The starting design is an antibody Fv modelled against dihydroorotate dehydrogenase from Actinomycetes, possibly a single domain of it. Residues are numbered sequentially along each chain. All structures and binding outcomes here are computed predictions, not measurements.

Target: MDGVELEYQRLYLPPGTDRRAAVQILTMHAEFGHWELERLRLFPDGSRRVVLRRRRRPGGLPGYLPT

Starting design: VH: EVQLQESGAELVRPGTSVKMSCKAAGYSFRIHFLGWVKQRPGHGLEWIGDIFHGLNLINYNEKFKGKATLTADTSSSTAYMQLSSLTSEDSALYYCARGSLTSGFGLDYWGQGTLVTVSA VL: DIVMTQSPASLSASVGETVTITCRASENINNRLTWYQQKQGKSPQLLVYNADFLDEGVPSRFSGSGSGTQFSLKINSLQPEDFGSYYCQHFDNNSSTFGTGTKLEIK

In silico complex, binder last:
């Protein structure tokens, strides 16, 4: 993983989020954001904390364009 | 580009087990469904089960419970199916296929199939 | 257990004809119905999802319709590459079933 620029996103799935909703939320991030699963933890209250990762886009638009 | 590469053909004896693989590339393996499908000549397609590795979800067709075992390895982005107690009824072509949200969880990418021949 | 029955089981047609294949579910599956094409010796390919949405790259001569228990796949102006087997599939939370299949042959 040396030299790879990664960005991360955290998601919180509250207690009571059903299995189907969790699948849809995660698959949506994969398909529309090219996110991969870094980690998922299930907590005693039924909540889940998710860390997603992806490669940082070359060029970084719009953050790299002069305004 | 999504790719699913299945392991090679197997010639096996009745009563034994076989384990086949499906290596995924080009998509987020842990947060997509991966399904397994059986095809025998003259019998069409049968759903065996699927796995959503990131949530530890595995579903089986009741017909294949005890016959098929689905697993996955995150480090190699590879899914596995083991078939146990093989009989001639298990001789078939076995596909892996990805289910995607943008295709209504239809199987939008398929492997090339693993041919299993159970011969006495 | 949901049973998915396709009609006809086989069909002979000529290039340029229009054909319709049906799929019947034993109970209401809303629009959770997918159509696949399988050419001989090849893996299945997704054609239609959610009953009537064409997958990317599928020619517009294909169209899906229906809801509830009865669904159809229509192929206008058949091309040589359209011959093969067609399968419907339902998918819900925990299970899936394929239809019995329809073989489309050249006359």

The heavy chain lies along a target helix and reaches the neighbouring strand. Heavy-chain I31 nestles among target L26, A30, E36 and L37, while heavy-chain F33, F52, L55 and F105 gather around target V23. Heavy-chain H32, L101 and T102 hydrogen-bond to target E31. Light-chain N93 rests against target R20, with the like-charged light-chain R32 nearby.

## Variant 1: CDR-H1 and L3

Heavy-chain R30S with light-chain D92G is predicted to leave binding about unchanged. Serine meets target L37 as arginine did, and light-chain position 92 still only grazes target R20, suggesting that neither original charge contributes much. The starting design remains the incumbent, the best so far, on which each variant is built.

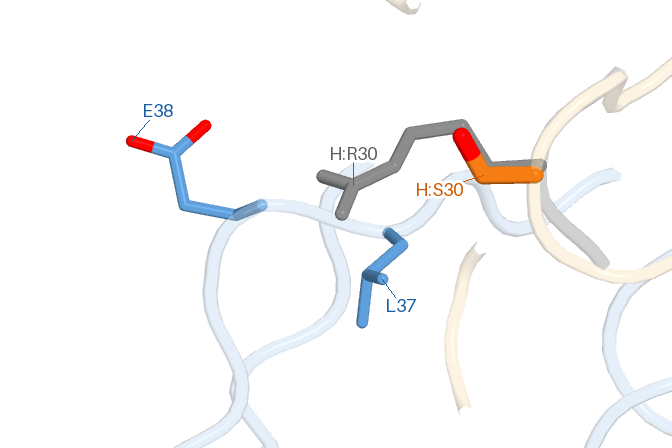
Heavy-chain R30S beside target L37 and E38, with the old side chain gray, the new one orange and target residues blue. Dashes in these pictures mark polar contacts in a single prediction; the text counts only contacts that most of the models share.

## Variant 2: CDR-H1, H2 and L3

Heavy-chain S28L/G54A with light-chain N93G is predicted to weaken binding sharply. Leucine cannot reproduce the serine's hydrogen bond to the target W35 backbone, and glycine has no side chain to lay against target R20. Either loss could matter, but no reliable pose emerges, and the edits are dropped.

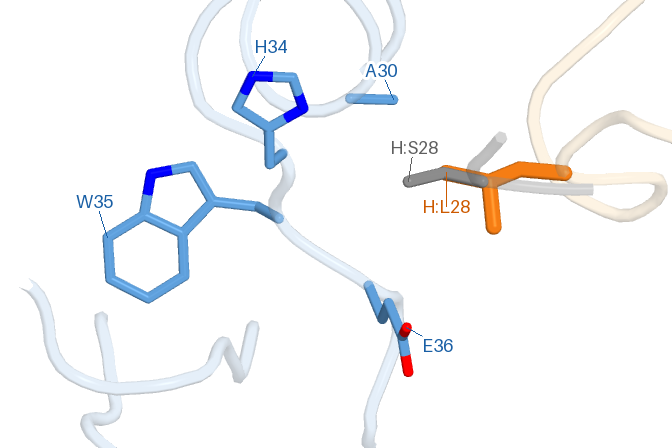
Heavy-chain S28L near target W35 and E36.

## Variant 3: CDR-H1 and H2

Heavy-chain F33N/G54Y is expected to be a much weaker binder and is discarded. Asparagine replaces a ring that covered target V23, while tyrosine adds bulk where glycine skimmed target L37 and L40. Lost hydrophobic contact and crowding are both plausible, though the model gives no dependable placement.

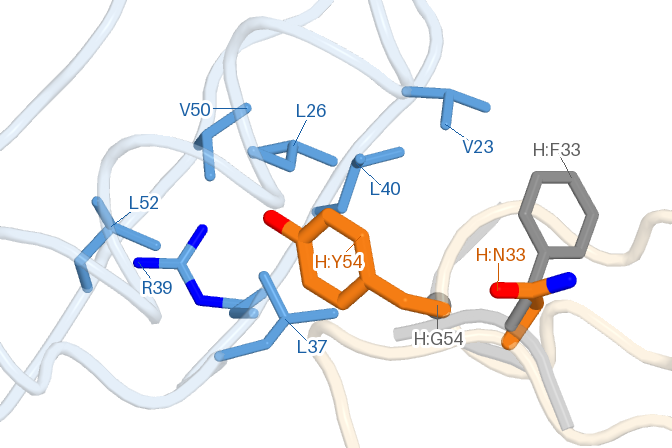
Heavy-chain F33N/G54Y, laid onto the incumbent's pose, near target V23, L37 and L40.

## Variant 4: CDR-H2, H3 and L3

Heavy-chain L57I/T102S with light-chain N94D is predicted to strengthen binding. Isoleucine keeps the contact with target R19. Serine retains threonine's backbone and side-chain hydrogen bonds to target E31 but stops packing against E31 and F32, so the methyl group seems dispensable. Light-chain position 94 makes no lasting contact. Nothing here clearly explains the gain, and all three edits enter the incumbent.

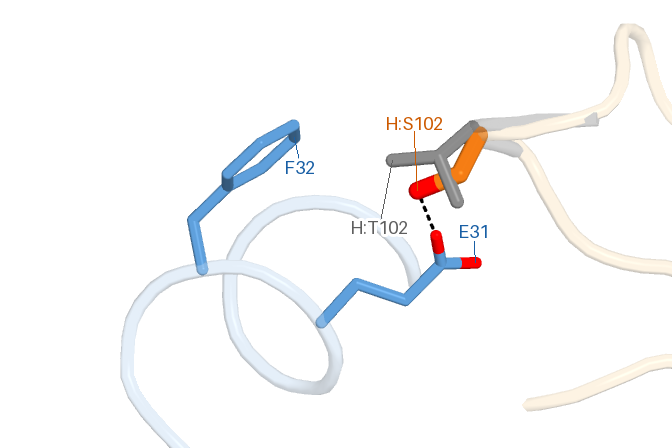
Heavy-chain T102S beside target E31 and F32.

## Variant 5: CDR-H1

Heavy-chain I31D/F33I is predicted to weaken binding greatly, leaving no trustworthy pose. Aspartate would bring negative charge among target L26, A30 and L37 and close to the acidic E36, a poor chemical match. The ring against target V23 also disappears, so the cause is uncertain. Neither edit is kept.

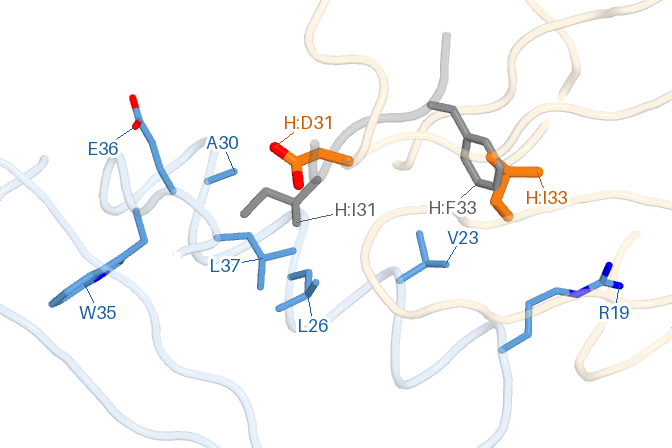
Heavy-chain I31D/F33I near target V23, L26, A30, E36 and L37.

## Variant 6: CDR-H2 and H3

Heavy-chain N59S/S100E/S102V is expected to be a far weaker binder and is set aside. In the incumbent, heavy-chain N59 hydrogen-bonds to target R19, which serine may not reach. Near target E31, valine removes a bonding hydroxyl and glutamate adds a like charge. Without a reliable pose, these explanations remain inferences.

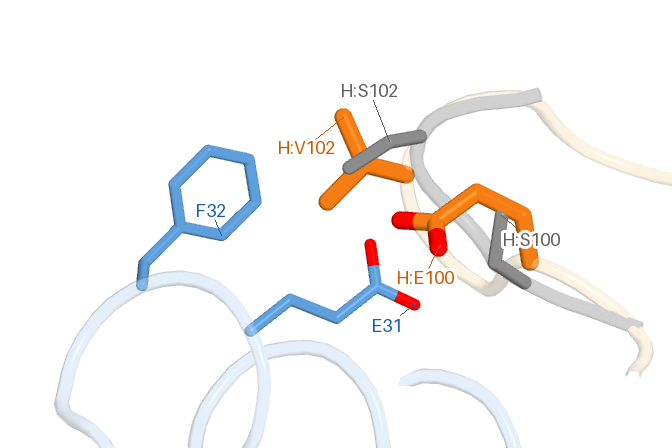
Heavy-chain S100E/S102V, laid onto the incumbent's pose, near target E31 and F32.

## Variant 7: CDR-H1, H3 and L3

Heavy-chain F33V/S100F with light-chain F91D is predicted to weaken binding severely. Valine may be too short to cover target V23, and phenylalanine may crowd the spot where serine brushed target E31. Light-chain F91 had no steady target contact. The variant cannot be placed with confidence, and the incumbent stands.

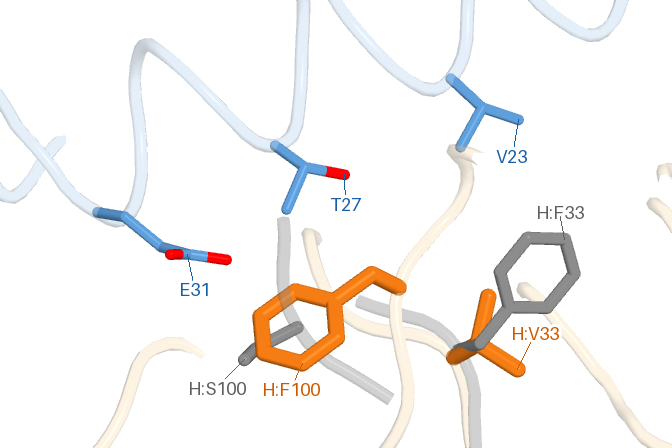
Heavy-chain F33V/S100F, laid onto the incumbent's pose, near target V23, T27 and E31.

## Variant 8: CDR-H2 and H3

Heavy-chain L55F/I57V/S100V is expected to be a much weaker binder and is not retained. The incumbent's L55 fits against target A22, V23, L26 and R48, where a rigid ring may sit poorly. The valines shorten the side chain facing target R19 and add branching beside target E31. No dependable pose distinguishes these effects.

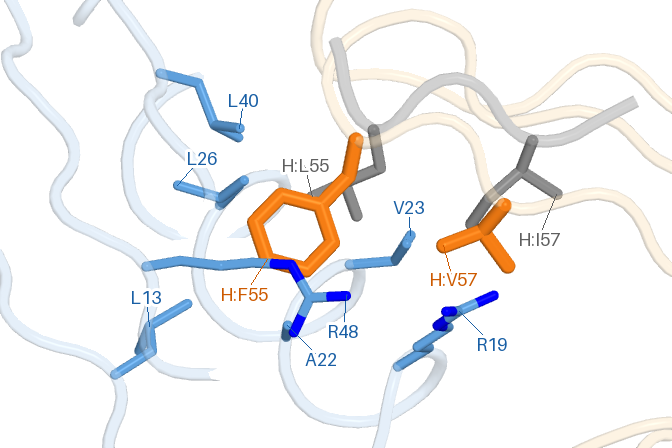
Heavy-chain L55F/I57V near target R19, A22, V23, L26 and R48.

## Variant 9: CDR-H1, H2 and L3

Heavy-chain I31V/I57F with light-chain F91L is predicted to weaken binding. Valine keeps the backbone hydrogen bond to target T27 and most of isoleucine's packing, but loses target E36. Phenylalanine reaches beyond target R19 to V23 and R48, while light-chain position 91 still lacks steady contact. The added contacts bring no net benefit, perhaps because valine underfills its site, and the edits are dropped.

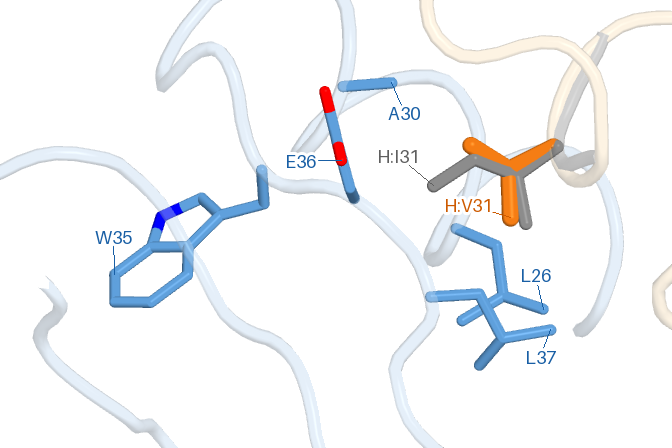
Heavy-chain I31V among target L26, A30, E36 and L37.

## Variant 10: CDR-H2 and H3

Heavy-chain N59D/S100R is expected to be a far weaker binder. The charges look complementary, with aspartate near target R19 and arginine near target E31, yet no reliable pose forms. Arginine may be too large, or aspartate a poor substitute for the hydrogen-bonding amide. The incumbent is unchanged.

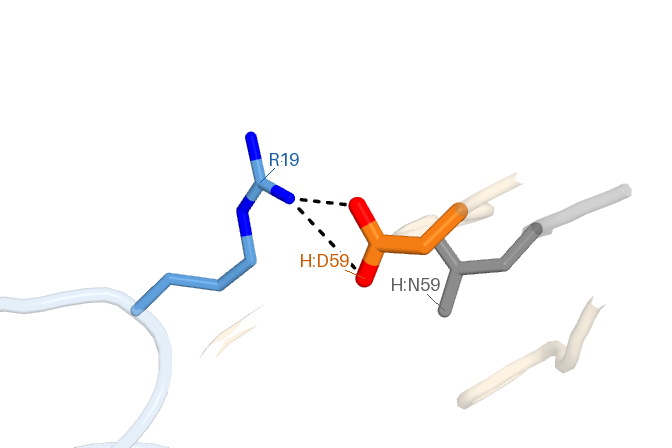
Heavy-chain N59D near target R19.

## Variant 11: CDR-H1 and H2

Heavy-chain I31L/G54A is predicted to strengthen binding, and both edits are carried forward. Leucine preserves isoleucine's contacts with target L26, A30, E36 and L37 and the backbone bond to T27. Alanine adds a light touch on target L26 to those on L37 and L40. Together they may fill this hydrophobic patch more snugly. G54A also appeared in variant 2, which suggests that its companions or their combination caused that loss.

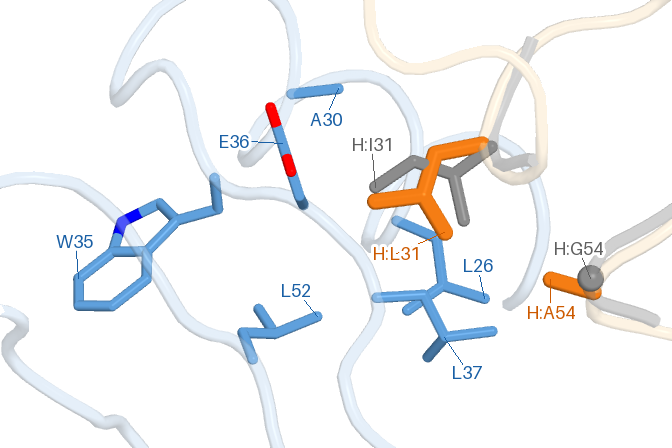
Heavy-chain I31L/G54A against target L26, A30, E36 and L37.

## Variant 12: CDR-H3 and L3

Heavy-chain S100A with light-chain D92N/S95T is expected to bind about as well as the incumbent, which stays. Alanine grazes target E31 as serine did, so the hydroxyl appears unnecessary. Light-chain position 92 remains marginal at target R20, and position 95 makes no lasting contact.

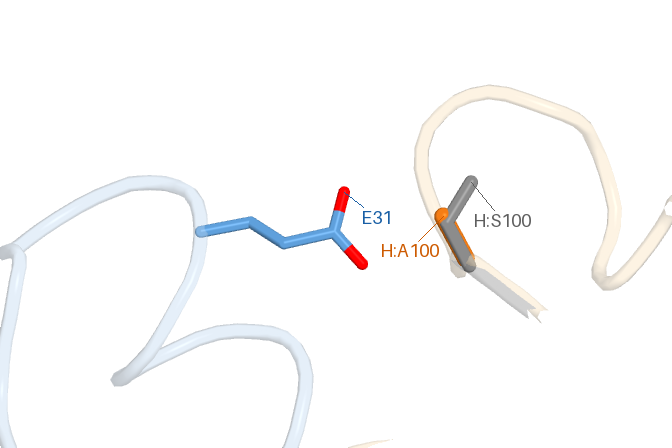
Heavy-chain S100A beside target E31.

## Variant 13: CDR-H1 and H2

Heavy-chain S28G/L55Y is predicted to weaken binding drastically and is discarded. Glycine removes the hydroxyl that bonded to the target W35 backbone, and tyrosine brings a large, polar-tipped ring toward target A22, V23 and L26. Either could account for the absence of a credible pose.

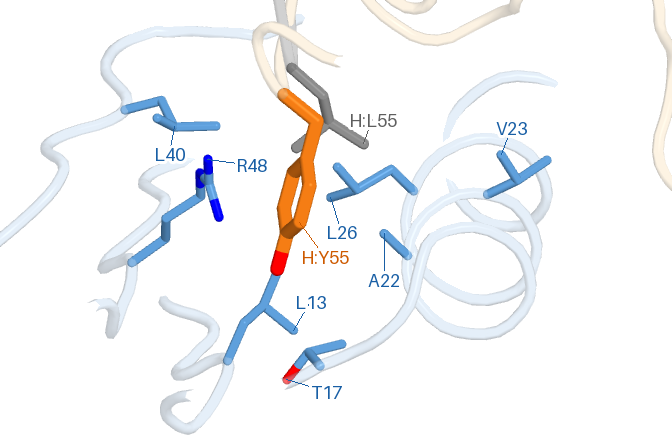
Heavy-chain L55Y near target A22, V23, L26 and R48.

## Variant 14: CDR-H1 and H3

Heavy-chain R30T/S100A/D108V is expected to be a stronger binder and becomes the incumbent. Threonine touches target L37 more lightly than arginine did, alanine still skims target E31, and position 108 has no steady target contact. Elsewhere, E31 loses its hydrogen bond to heavy-chain H32 and gains a salt bridge with heavy-chain R98. Removing the aspartate may free R98 for this pairing, although no variant isolates that edit.

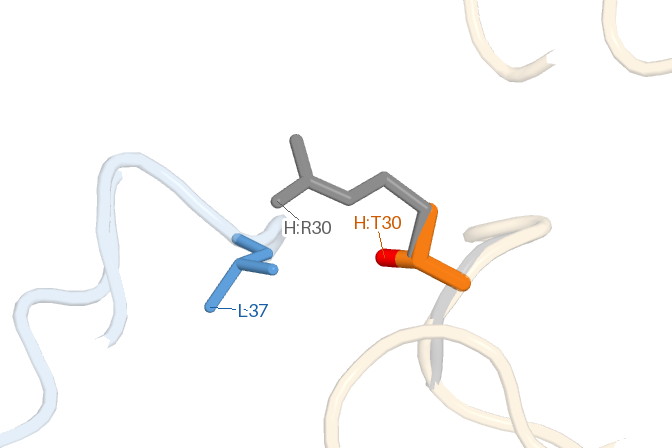
Heavy-chain R30T beside target L37.

## Variant 15: CDR-L2 and L3

Light-chain F53N/F91R is predicted to strengthen binding, and the pair is retained. Both edits exchange an aromatic side chain for a polar one, but neither position contacts the target steadily before or after. The contacts leave this gain unexplained.

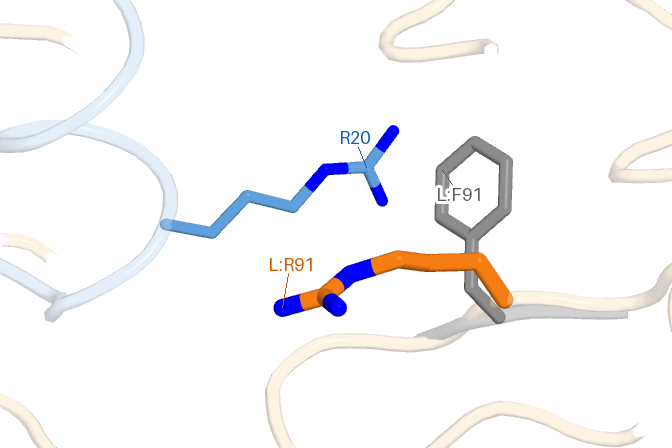
Light-chain F91R, shown with target R20.

## Variant 16: CDR-H1 and H2

Heavy-chain S28R/F52Y/L55D is expected to be a much weaker binder and is not adopted. Arginine replaces the small hydrogen-bonding partner of target W35, while tyrosine and aspartate bring a hydroxyl and a charge toward target V23 and L26. Burying these groups is probably costly despite the nearby target R48, but no reliable pose is available to check.

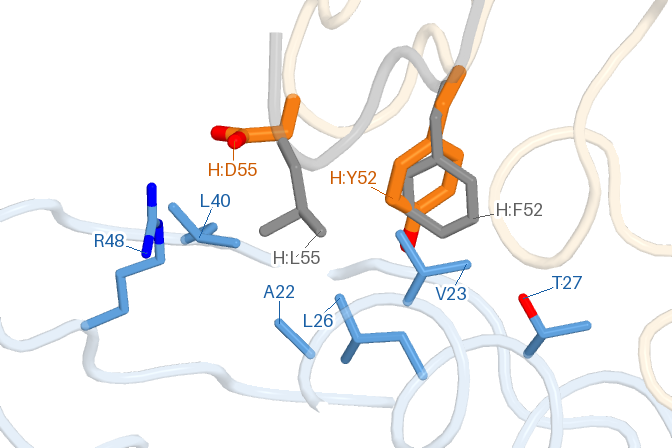
Heavy-chain F52Y/L55D, laid onto the incumbent's pose, near target V23, L26 and R48.

## The resulting design

The best design is variant 15, which carries heavy-chain R30T/I31L/G54A/L57I/S100A/T102S/D108V and light-chain F53N/F91R/N94D. Its interface is modelled with confidence, and it is expected to be a far stronger binder than the start.

Final design: VH: EVQLQESGAELVRPGTSVKMSCKAAGYSFTLHFLGWVKQRPGHGLEWIGDIFHALNIINYNEKFKGKATLTADTSSSTAYMQLSSLTSEDSALYYCARGALSSGFGLVYWGQGTLVTVSA VL: DIVMTQSPASLSASVGETVTITCRASENINNRLTWYQQKQGKSPQLLVYNADNLDEGVPSRFSGSGSGTQFSLKINSLQPEDFGSYYCQHRDNDSSTFGTGTKLEIK

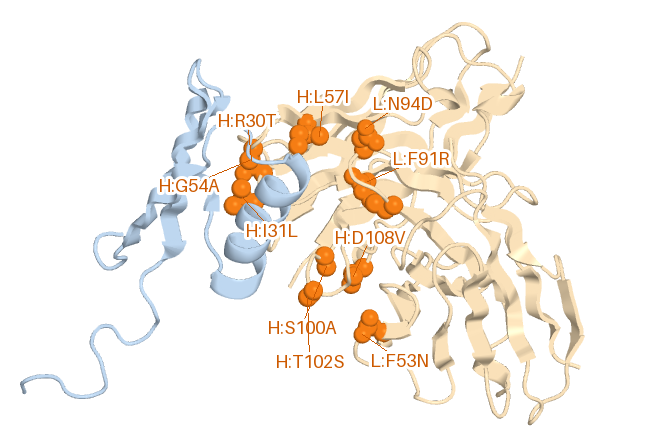
The final complex, with the target pale blue, the binder pale orange and side chains that differ from the start as orange spheres.

## What the target asks of a binder

Every variant combines edits, so preferences at single positions are inferred. The predictions favor close hydrophobic coverage of target V23, L26, A30 and L37, supplied by heavy-chain leucines at 31 and 55, phenylalanines at 33 and 52, and a small alanine at 54. Heavy-chain L101 and F105, never edited, extend this coverage along the helix.

Around that core, they favor polar partners: heavy-chain S28 for the target W35 backbone, N59 for target R19 with I57 packed alongside, and R98 and S102 for target E31. Heavy-chain position 30 tolerates smaller residues, and light-chain position 92 tolerates losing its charge.

The changes to avoid are those that recur in variants with large predicted losses: replacing heavy-chain S28, F33, L55 or N59, enlarging heavy-chain position 100 beyond serine or alanine, and bringing charge into the hydrophobic core.